RecX is a bacterial regulatory protein that modulates the recombinase RecA. The site considered here spans several helices and their adjoining loops, with a small hydrophobic patch beside a surface rich in arginine and tyrosine.

Target sequence: MTAQSITARAVNLLSRREHSQAELRTKLRKAEFELDEINITIDKLAEADIQSDARFAENYLRYRSQRGFGSQKIRLELKERGVDSDTIDTAFKQADVDWFELAITVRNKRFGVQAPDNLKDRAKQQRFLQYRGFTHEQINESLNS

The binder is a 63-residue miniprotein with two helices and an acidic tail.

Starting sequence: DIDEEEEEIEAFRAFKRALRDYLRNGNKESMKKLRKAIRNLREARARGGDYEYYDDDDDDDDD

Structure prediction before any mutation:
Amino acid sequence: MTAQSITARAVNLLSRREHSQAELRTKLRKAEFELDEINITIDKLAEADIQSDARFAENYLRYRSQRGFGSQKIRLELKERGVDSDTIDTAFKQADVDWFELAITVRNKRFGVQAPDNLKDRAKQQRFLQYRGFTHEQINESLNS
Amino acid sequence: DIDEEEEEIEAFRAFKRALRDYLRNGNKESMKKLRKAIRNLREARARGGDYEYYDDDDDDDDD
């Protein structure tokens, strides 16, 4: 309707959920705001702690791990959303997720609690867990329990 | 619960007031109120069963 200010637009997005700075930049560019104006606005919101890449990473990690995705995939997804590696590392250090236990839970839910009976079935389960983003060690532990 | 929907409506109104105040004044007090209003709105939506989505939600904010 009437033109919404860039700050109002950004804060409305943040009211729905946490966003990374890169996410906000992309959405504000799509709304055709000027790049210099976008960068100034995001910097101000981050300085005011209204926007936080750290909070975004923490919430995203929780959301994806609860849906059965492993640490490798989540780390890749956070990088794609523009979160730097130090922030990602901090989010994983603070997470209360037992990745080995999660891999076991995810495997059991998909394939049942019994270990694979043959090499073909084992390879099938390994490929699924690799797609979910678990490490080689986490997958092996889930297949031998 | 009906009370959860009324909580969300009140939290949204409080957020809109806090946003308006922040846009006008931009001082530390209005900034803190806005942060709190955002947090309260997110929590009210979560209690009402609305969870954070990281799917491709649109950024179109039609008021």

All structures and outcomes here are computed predictions, and none has been measured. Each mutant is made from and compared with the reference, the best design so far. Target residues are labelled RecX, and all others belong to the binder.

## Mutant 1

Leu34Phe + Asp57Leu + Asp59Pro + Asp60Val ranks far lower than the starting design. In helix 2, Phe34 keeps leucine's contacts with RecX Val11 and Ile50. In the tail, Leu57 newly reaches RecX Tyr60, Tyr63 and Arg64, while positions 59 and 60 stay unengaged. Elsewhere, Tyr22 leaves RecX Thr7 and Tyr53 loses its backbone hydrogen bond to RecX Arg17, losses that may outweigh the added packing.

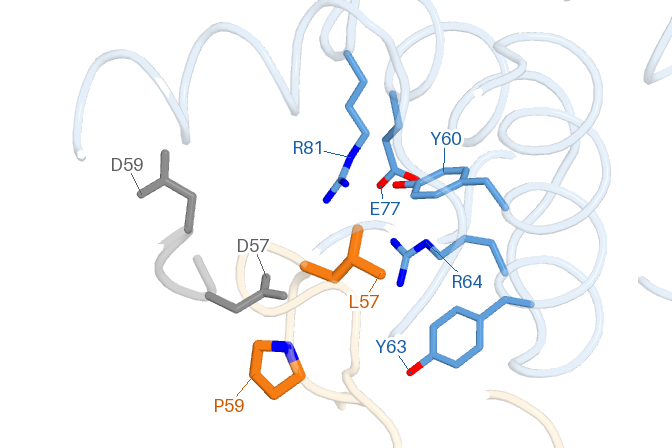
Asp57Leu and Asp59Pro near RecX Tyr60, Tyr63 and Arg64, with the old binder overlaid on the new pose, old side chains gray, new ones orange and target residues blue. Each close-up shows one of several predicted models, with close polar atoms joined by dashes; the text counts only contacts that most of the models share.

## Mutant 2

Leu23Tyr ranks far lower. This helix 1 leucine rests against RecX Thr7, whereas tyrosine lies against RecX Ser5 instead. The ring may be too bulky to sit where leucine does.

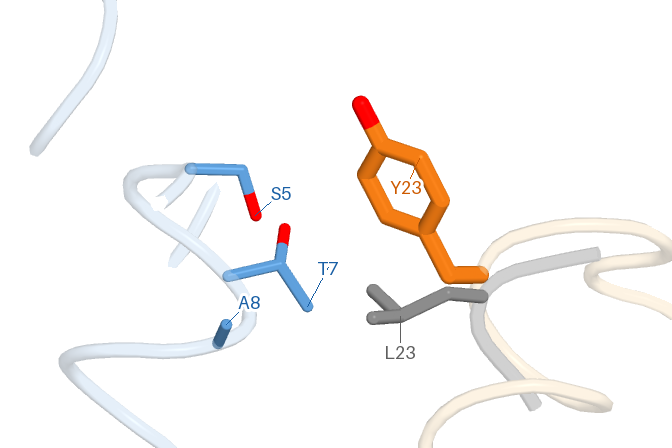
Leu23Tyr beside RecX Ser5, Thr7 and Ala8.

## Mutant 3

Phe12Lys + Tyr53Asn + Tyr54Pro + Asp56Gly ranks higher and becomes the reference. In the tail, Asn53 trades a backbone hydrogen bond to RecX Arg17 for packing against RecX Tyr63. Pro54 keeps tyrosine's contacts with RecX Arg17, Tyr60 and Tyr63, but not RecX Phe56. Positions 12 and 56 have no lasting contact before or after, and Phe15 gains RecX Asn12. Proline may stiffen the tail in a useful shape, although no edit can be credited alone.

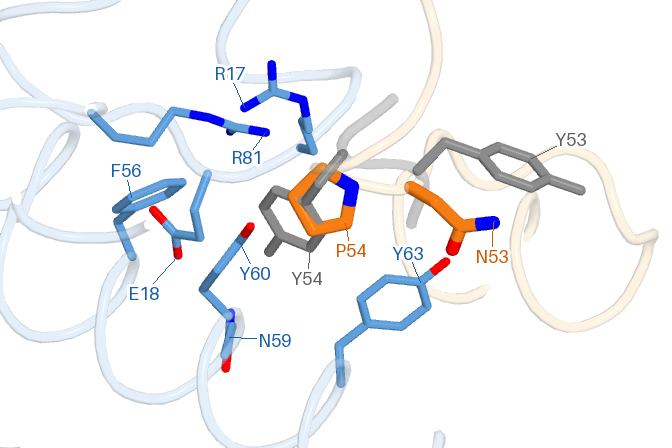
Tyr54Pro and Tyr53Asn among RecX Arg17, Phe56, Tyr60 and Tyr63.

## Mutant 4

With Met31Gln the design ranks higher, and the edit joins the reference. Both side chains lie against RecX Ala48 from helix 2, so the contacts do not explain the gain. A polar amide might suit the surroundings better than methionine.

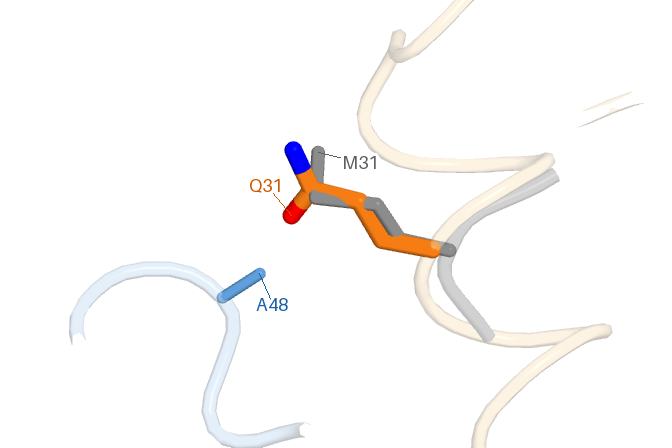
Met31Gln next to RecX Ala48.

## Mutant 5

Leu23Lys + Ile38Val + Arg42Glu + Asp61Lys ranks far lower. From helix 2, Arg42 hydrogen-bonds to the backbone of RecX Leu14 and Arg17 and forms a salt bridge with RecX Glu18. Glu42 makes a backbone bond to RecX Ser15, but loses those interactions and puts like charges together, a plausible cost. Lys23 gives up RecX Thr7, and Tyr22 and Leu34 lose hydrophobic contacts. Val38 meets RecX Leu14 and Ser15 more closely than isoleucine does, while position 61 stays free.

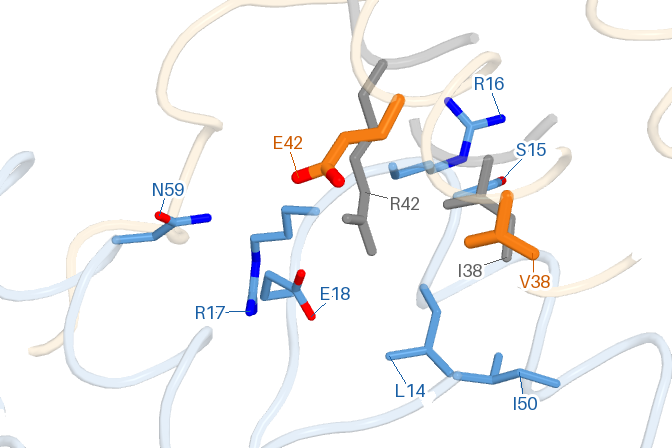
Arg42Glu and Ile38Val near RecX Leu14, Ser15, Arg17 and Glu18.

## Mutant 6

Leu23Phe + Leu34Asp + Arg42Pro + Tyr51Phe gives a far lower ranking. In the reference, these positions touch RecX Thr7, Val11, Glu18 and Arg17, respectively. The mutant's placement is too uncertain for its contacts to be read. A charge facing a hydrophobic patch and a proline inside a helix are both reasonable suspects.

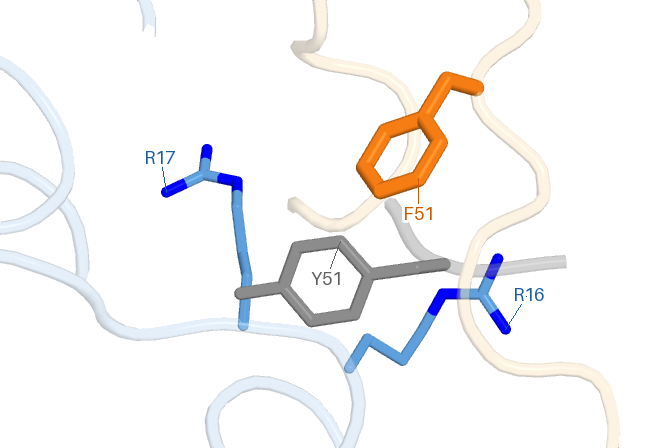
Tyr51Phe near RecX Arg16 and Arg17, with the mutant overlaid on the reference pose.

## Mutant 7

Phe15Pro + Leu23Glu + Asp58Ala + Asp59His ranks lower. Phe15 covers RecX Val11, Asn12 and Ser15, whereas proline holds none of them and may distort helix 1. Glu23 keeps RecX Thr7 and hydrogen-bonds to RecX Ser5. Ala58 drops a faint contact with RecX Arg16, and His59 lacks aspartate's salt bridge to RecX Lys27. The binder also shifts, making the causes hard to separate.

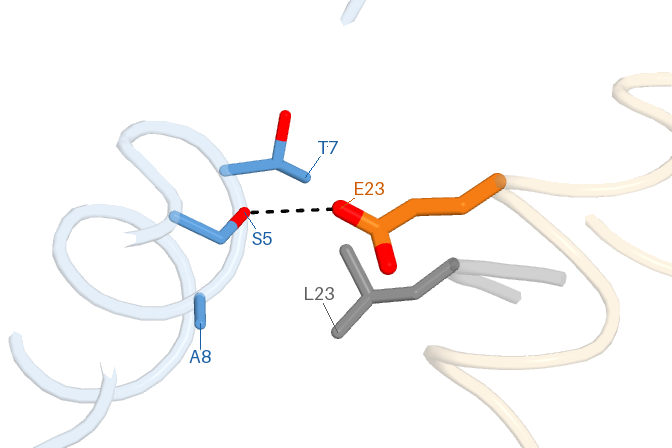
Leu23Glu beside RecX Ser5, Thr7 and Ala8.

## Mutant 8

Asp59Glu ranks about level and is not kept. The longer side chain only grazes RecX Leu13 and Lys27, losing the salt bridge to that lysine, and Glu52 loses its bridge to RecX Arg16. These tail charge pairs appear to count for little.

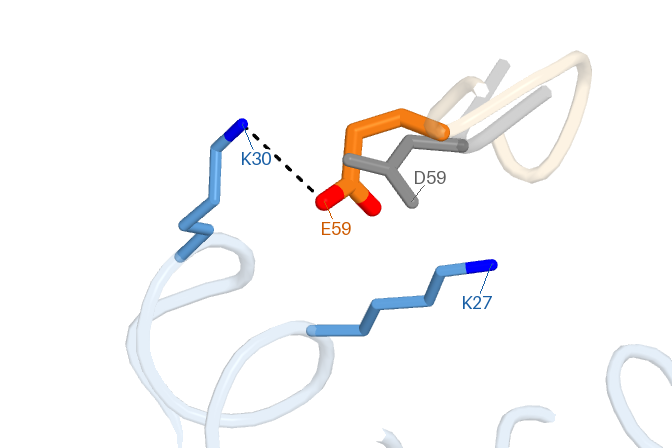
Asp59Glu near RecX Lys27 and Lys30.

## Mutant 9

With Phe15Ile + Leu19Ile + Arg45Lys + Pro54Lys, the design ranks far lower. Ile15 retains only RecX Val11, while Ile19 preserves leucine's contacts with RecX Ala8 and Val11. Lys45 loses arginine's hydrogen bond to the RecX Ser15 backbone but remains near the positive RecX Arg16. Lys54 abandons proline's contacts, perhaps repelled by nearby target arginines, and the binder moves. Several of these losses could contribute.

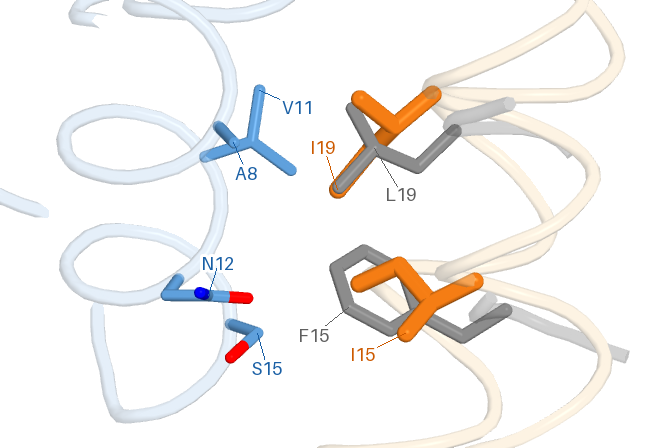
Leu19Ile and Phe15Ile facing RecX Ala8, Val11, Asn12 and Ser15.

## Mutant 10

Ile9Lys leaves the ranking essentially unchanged, and the reference stands. Neither side chain at this helix 1 position engages RecX, which probably explains the tolerance.

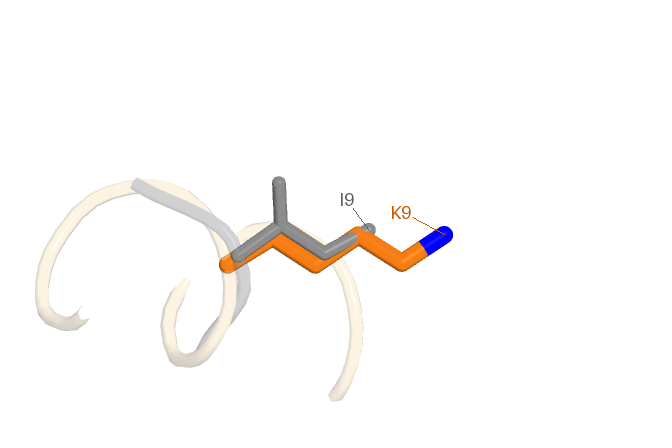
Ile9Lys, with no target residue near enough to draw.

## Mutant 11

Tyr22Arg + Leu41Ala + Glu52Arg + Asp61Ser ranks far lower. In helix 1, Tyr22 nestles against RecX Thr7, Leu45 and Ile50, a largely nonpolar surface that arginine does not hold. Arg52 forfeits glutamate's salt bridges with RecX Arg16 and Arg17. Position 41 still brushes RecX Ser15, and position 61 remains free. The binder shifts, and Arg42 and Arg45 lose hydrogen bonds to the target backbone. The missing tyrosine is a likely contributor, though it is not isolated.

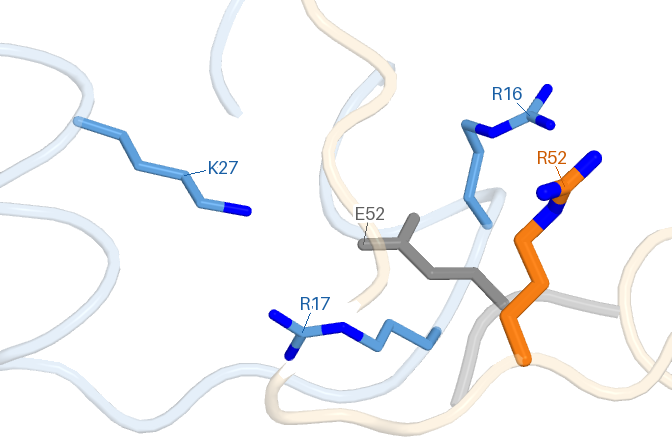
Glu52Arg near RecX Arg16, Arg17 and Lys27.

## Mutant 12

Asp60Glu ranks about the same and is not carried forward. This tail position keeps its charge and has no stable partner in either form.

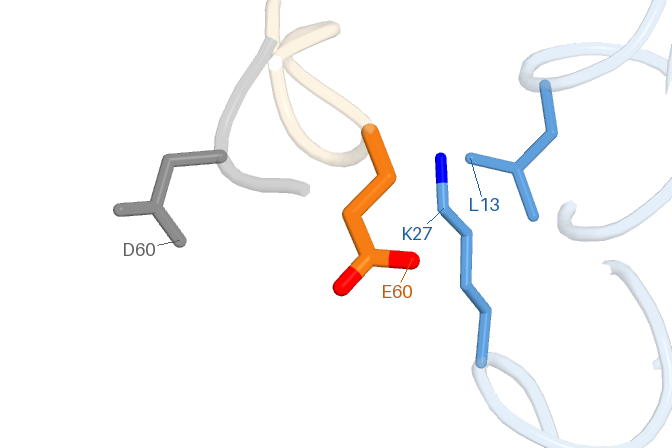
Asp60Glu near RecX Leu13 and Lys27, with the old binder overlaid on the new pose.

## Mutant 13

Asn27Asp makes no real difference to the ranking, so asparagine stays. The residue lies in the loop between the helices, where neither amide nor acid engages RecX.

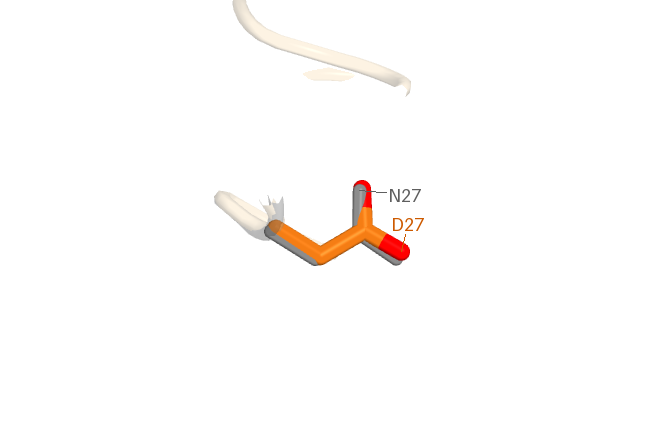
Asn27Asp, with no target residue within drawing range.

## Mutant 14

Glu52Tyr ranks alongside the reference without replacing it. Tyrosine gives up the salt bridges to RecX Arg16 and Arg17 and lies against RecX Arg17, Asn59 and Tyr63, while Tyr51 leaves RecX Arg17. Either the new packing compensates or the bridges matter little.

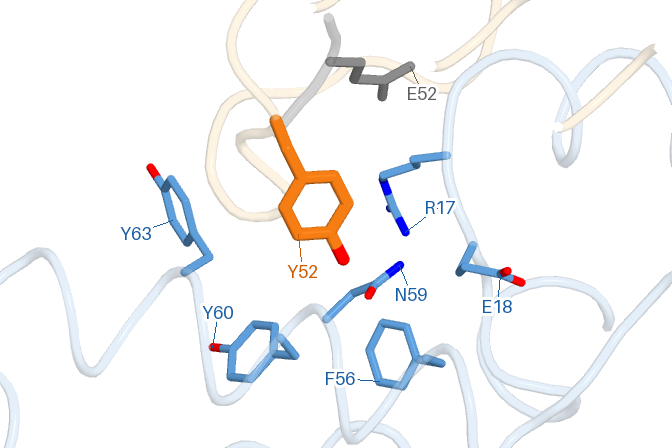
Glu52Tyr near RecX Arg17, Asn59 and Tyr63, with the old binder overlaid on the new pose.

## Mutant 15

Leu23Phe on its own ranks lower. Phenylalanine loses leucine's contact with RecX Thr7 and finds no replacement. Asn53 gains a hydrogen bond to RecX Tyr63, but Arg42 loses its bond to the RecX Arg17 backbone. As with tyrosine, an aromatic ring seems to fit position 23 poorly.

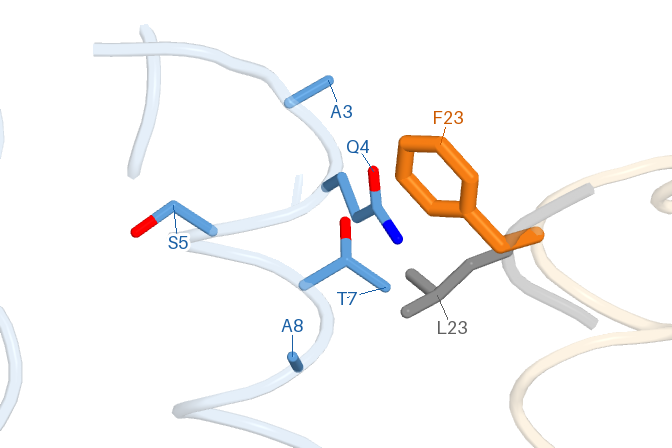
Leu23Phe beside RecX Gln4, Ser5, Thr7 and Ala8.

## Mutant 16

After Asp55Val the ranking holds about steady, and the edit is dropped. Aspartate hydrogen-bonds to RecX Tyr63 and pairs with RecX Arg64 and Arg67. In a shifted pose, valine leans on RecX Tyr60 and Tyr63, and its backbone bonds to RecX Arg81. Nonpolar packing may substitute for charge pairing on this mixed surface.

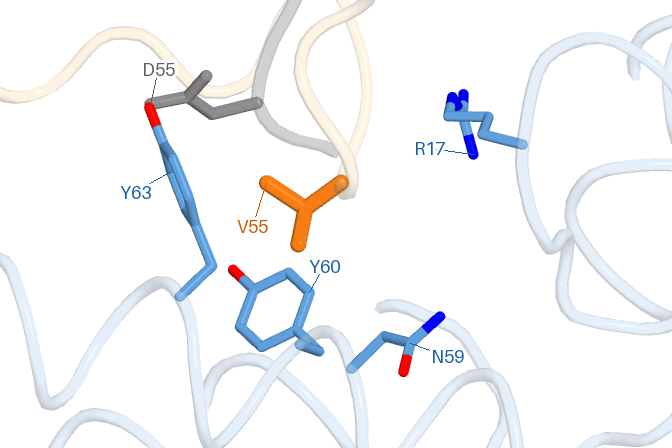
Asp55Val near RecX Tyr60 and Tyr63, with the old binder overlaid on the new pose.

## Mutant 17

Glu8Arg + Tyr51Pro + Glu52Pro + Asp59Glu ranks about level, leaving the reference in place. Position 8 has no partner either way. The prolines shed the contacts of Tyr51 with RecX Arg17 and of Glu52 with RecX Arg16 and Arg17. Glu59 leaves RecX Lys27 and only skims RecX Arg64. These tail contacts therefore look dispensable.

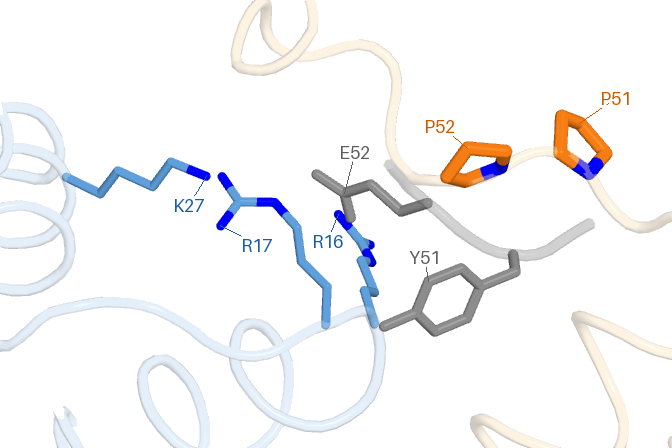
Glu52Pro and Tyr51Pro near RecX Arg16, Arg17 and Lys27.

## What RecX asks of a binder

The best design is mutant 4, which carries Phe12Lys + Met31Gln + Tyr53Asn + Tyr54Pro + Asp56Gly. It ranks far higher than the start, and its interface is predicted with confidence.

Final sequence: DIDEEEEEIEAKRAFKRALRDYLRNGNKESQKKLRKAIRNLREARARGGDYENPDGDDDDDDD

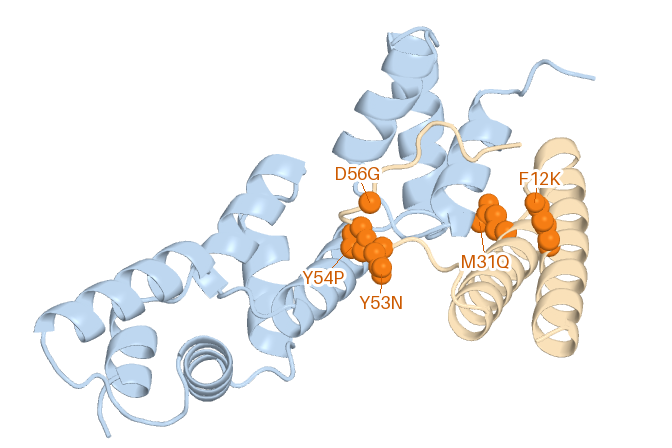
The final complex, with RecX pale blue, the binder pale orange and side chains that differ from the start as orange spheres.

The predictions favor a hydrophobic face of Phe15, Leu19, Tyr22, Leu23 and Leu34 over the patch around RecX Thr7, Val11 and Ile50. Beside it, Arg35, Arg42 and Arg45 hydrogen-bond to the target backbone, and Arg42 also pairs with RecX Glu18. Single edits support leucine over aromatic rings at 23 and glutamine over methionine at 31. The other preferences are inferred from contacts or combined edits.

In the tail, the favored design sets Asn53 against RecX Tyr63 and a compact Pro54 against RecX Arg17, Tyr60 and Tyr63. The salt bridges from positions 52, 55 and 59 can each be lost at little predicted cost.

The predictions argue most directly against tyrosine or phenylalanine at 23. Less certainly, they disfavor prolines in the contacting helices, charges on the hydrophobic face, an acid at 42 and lysine at 54.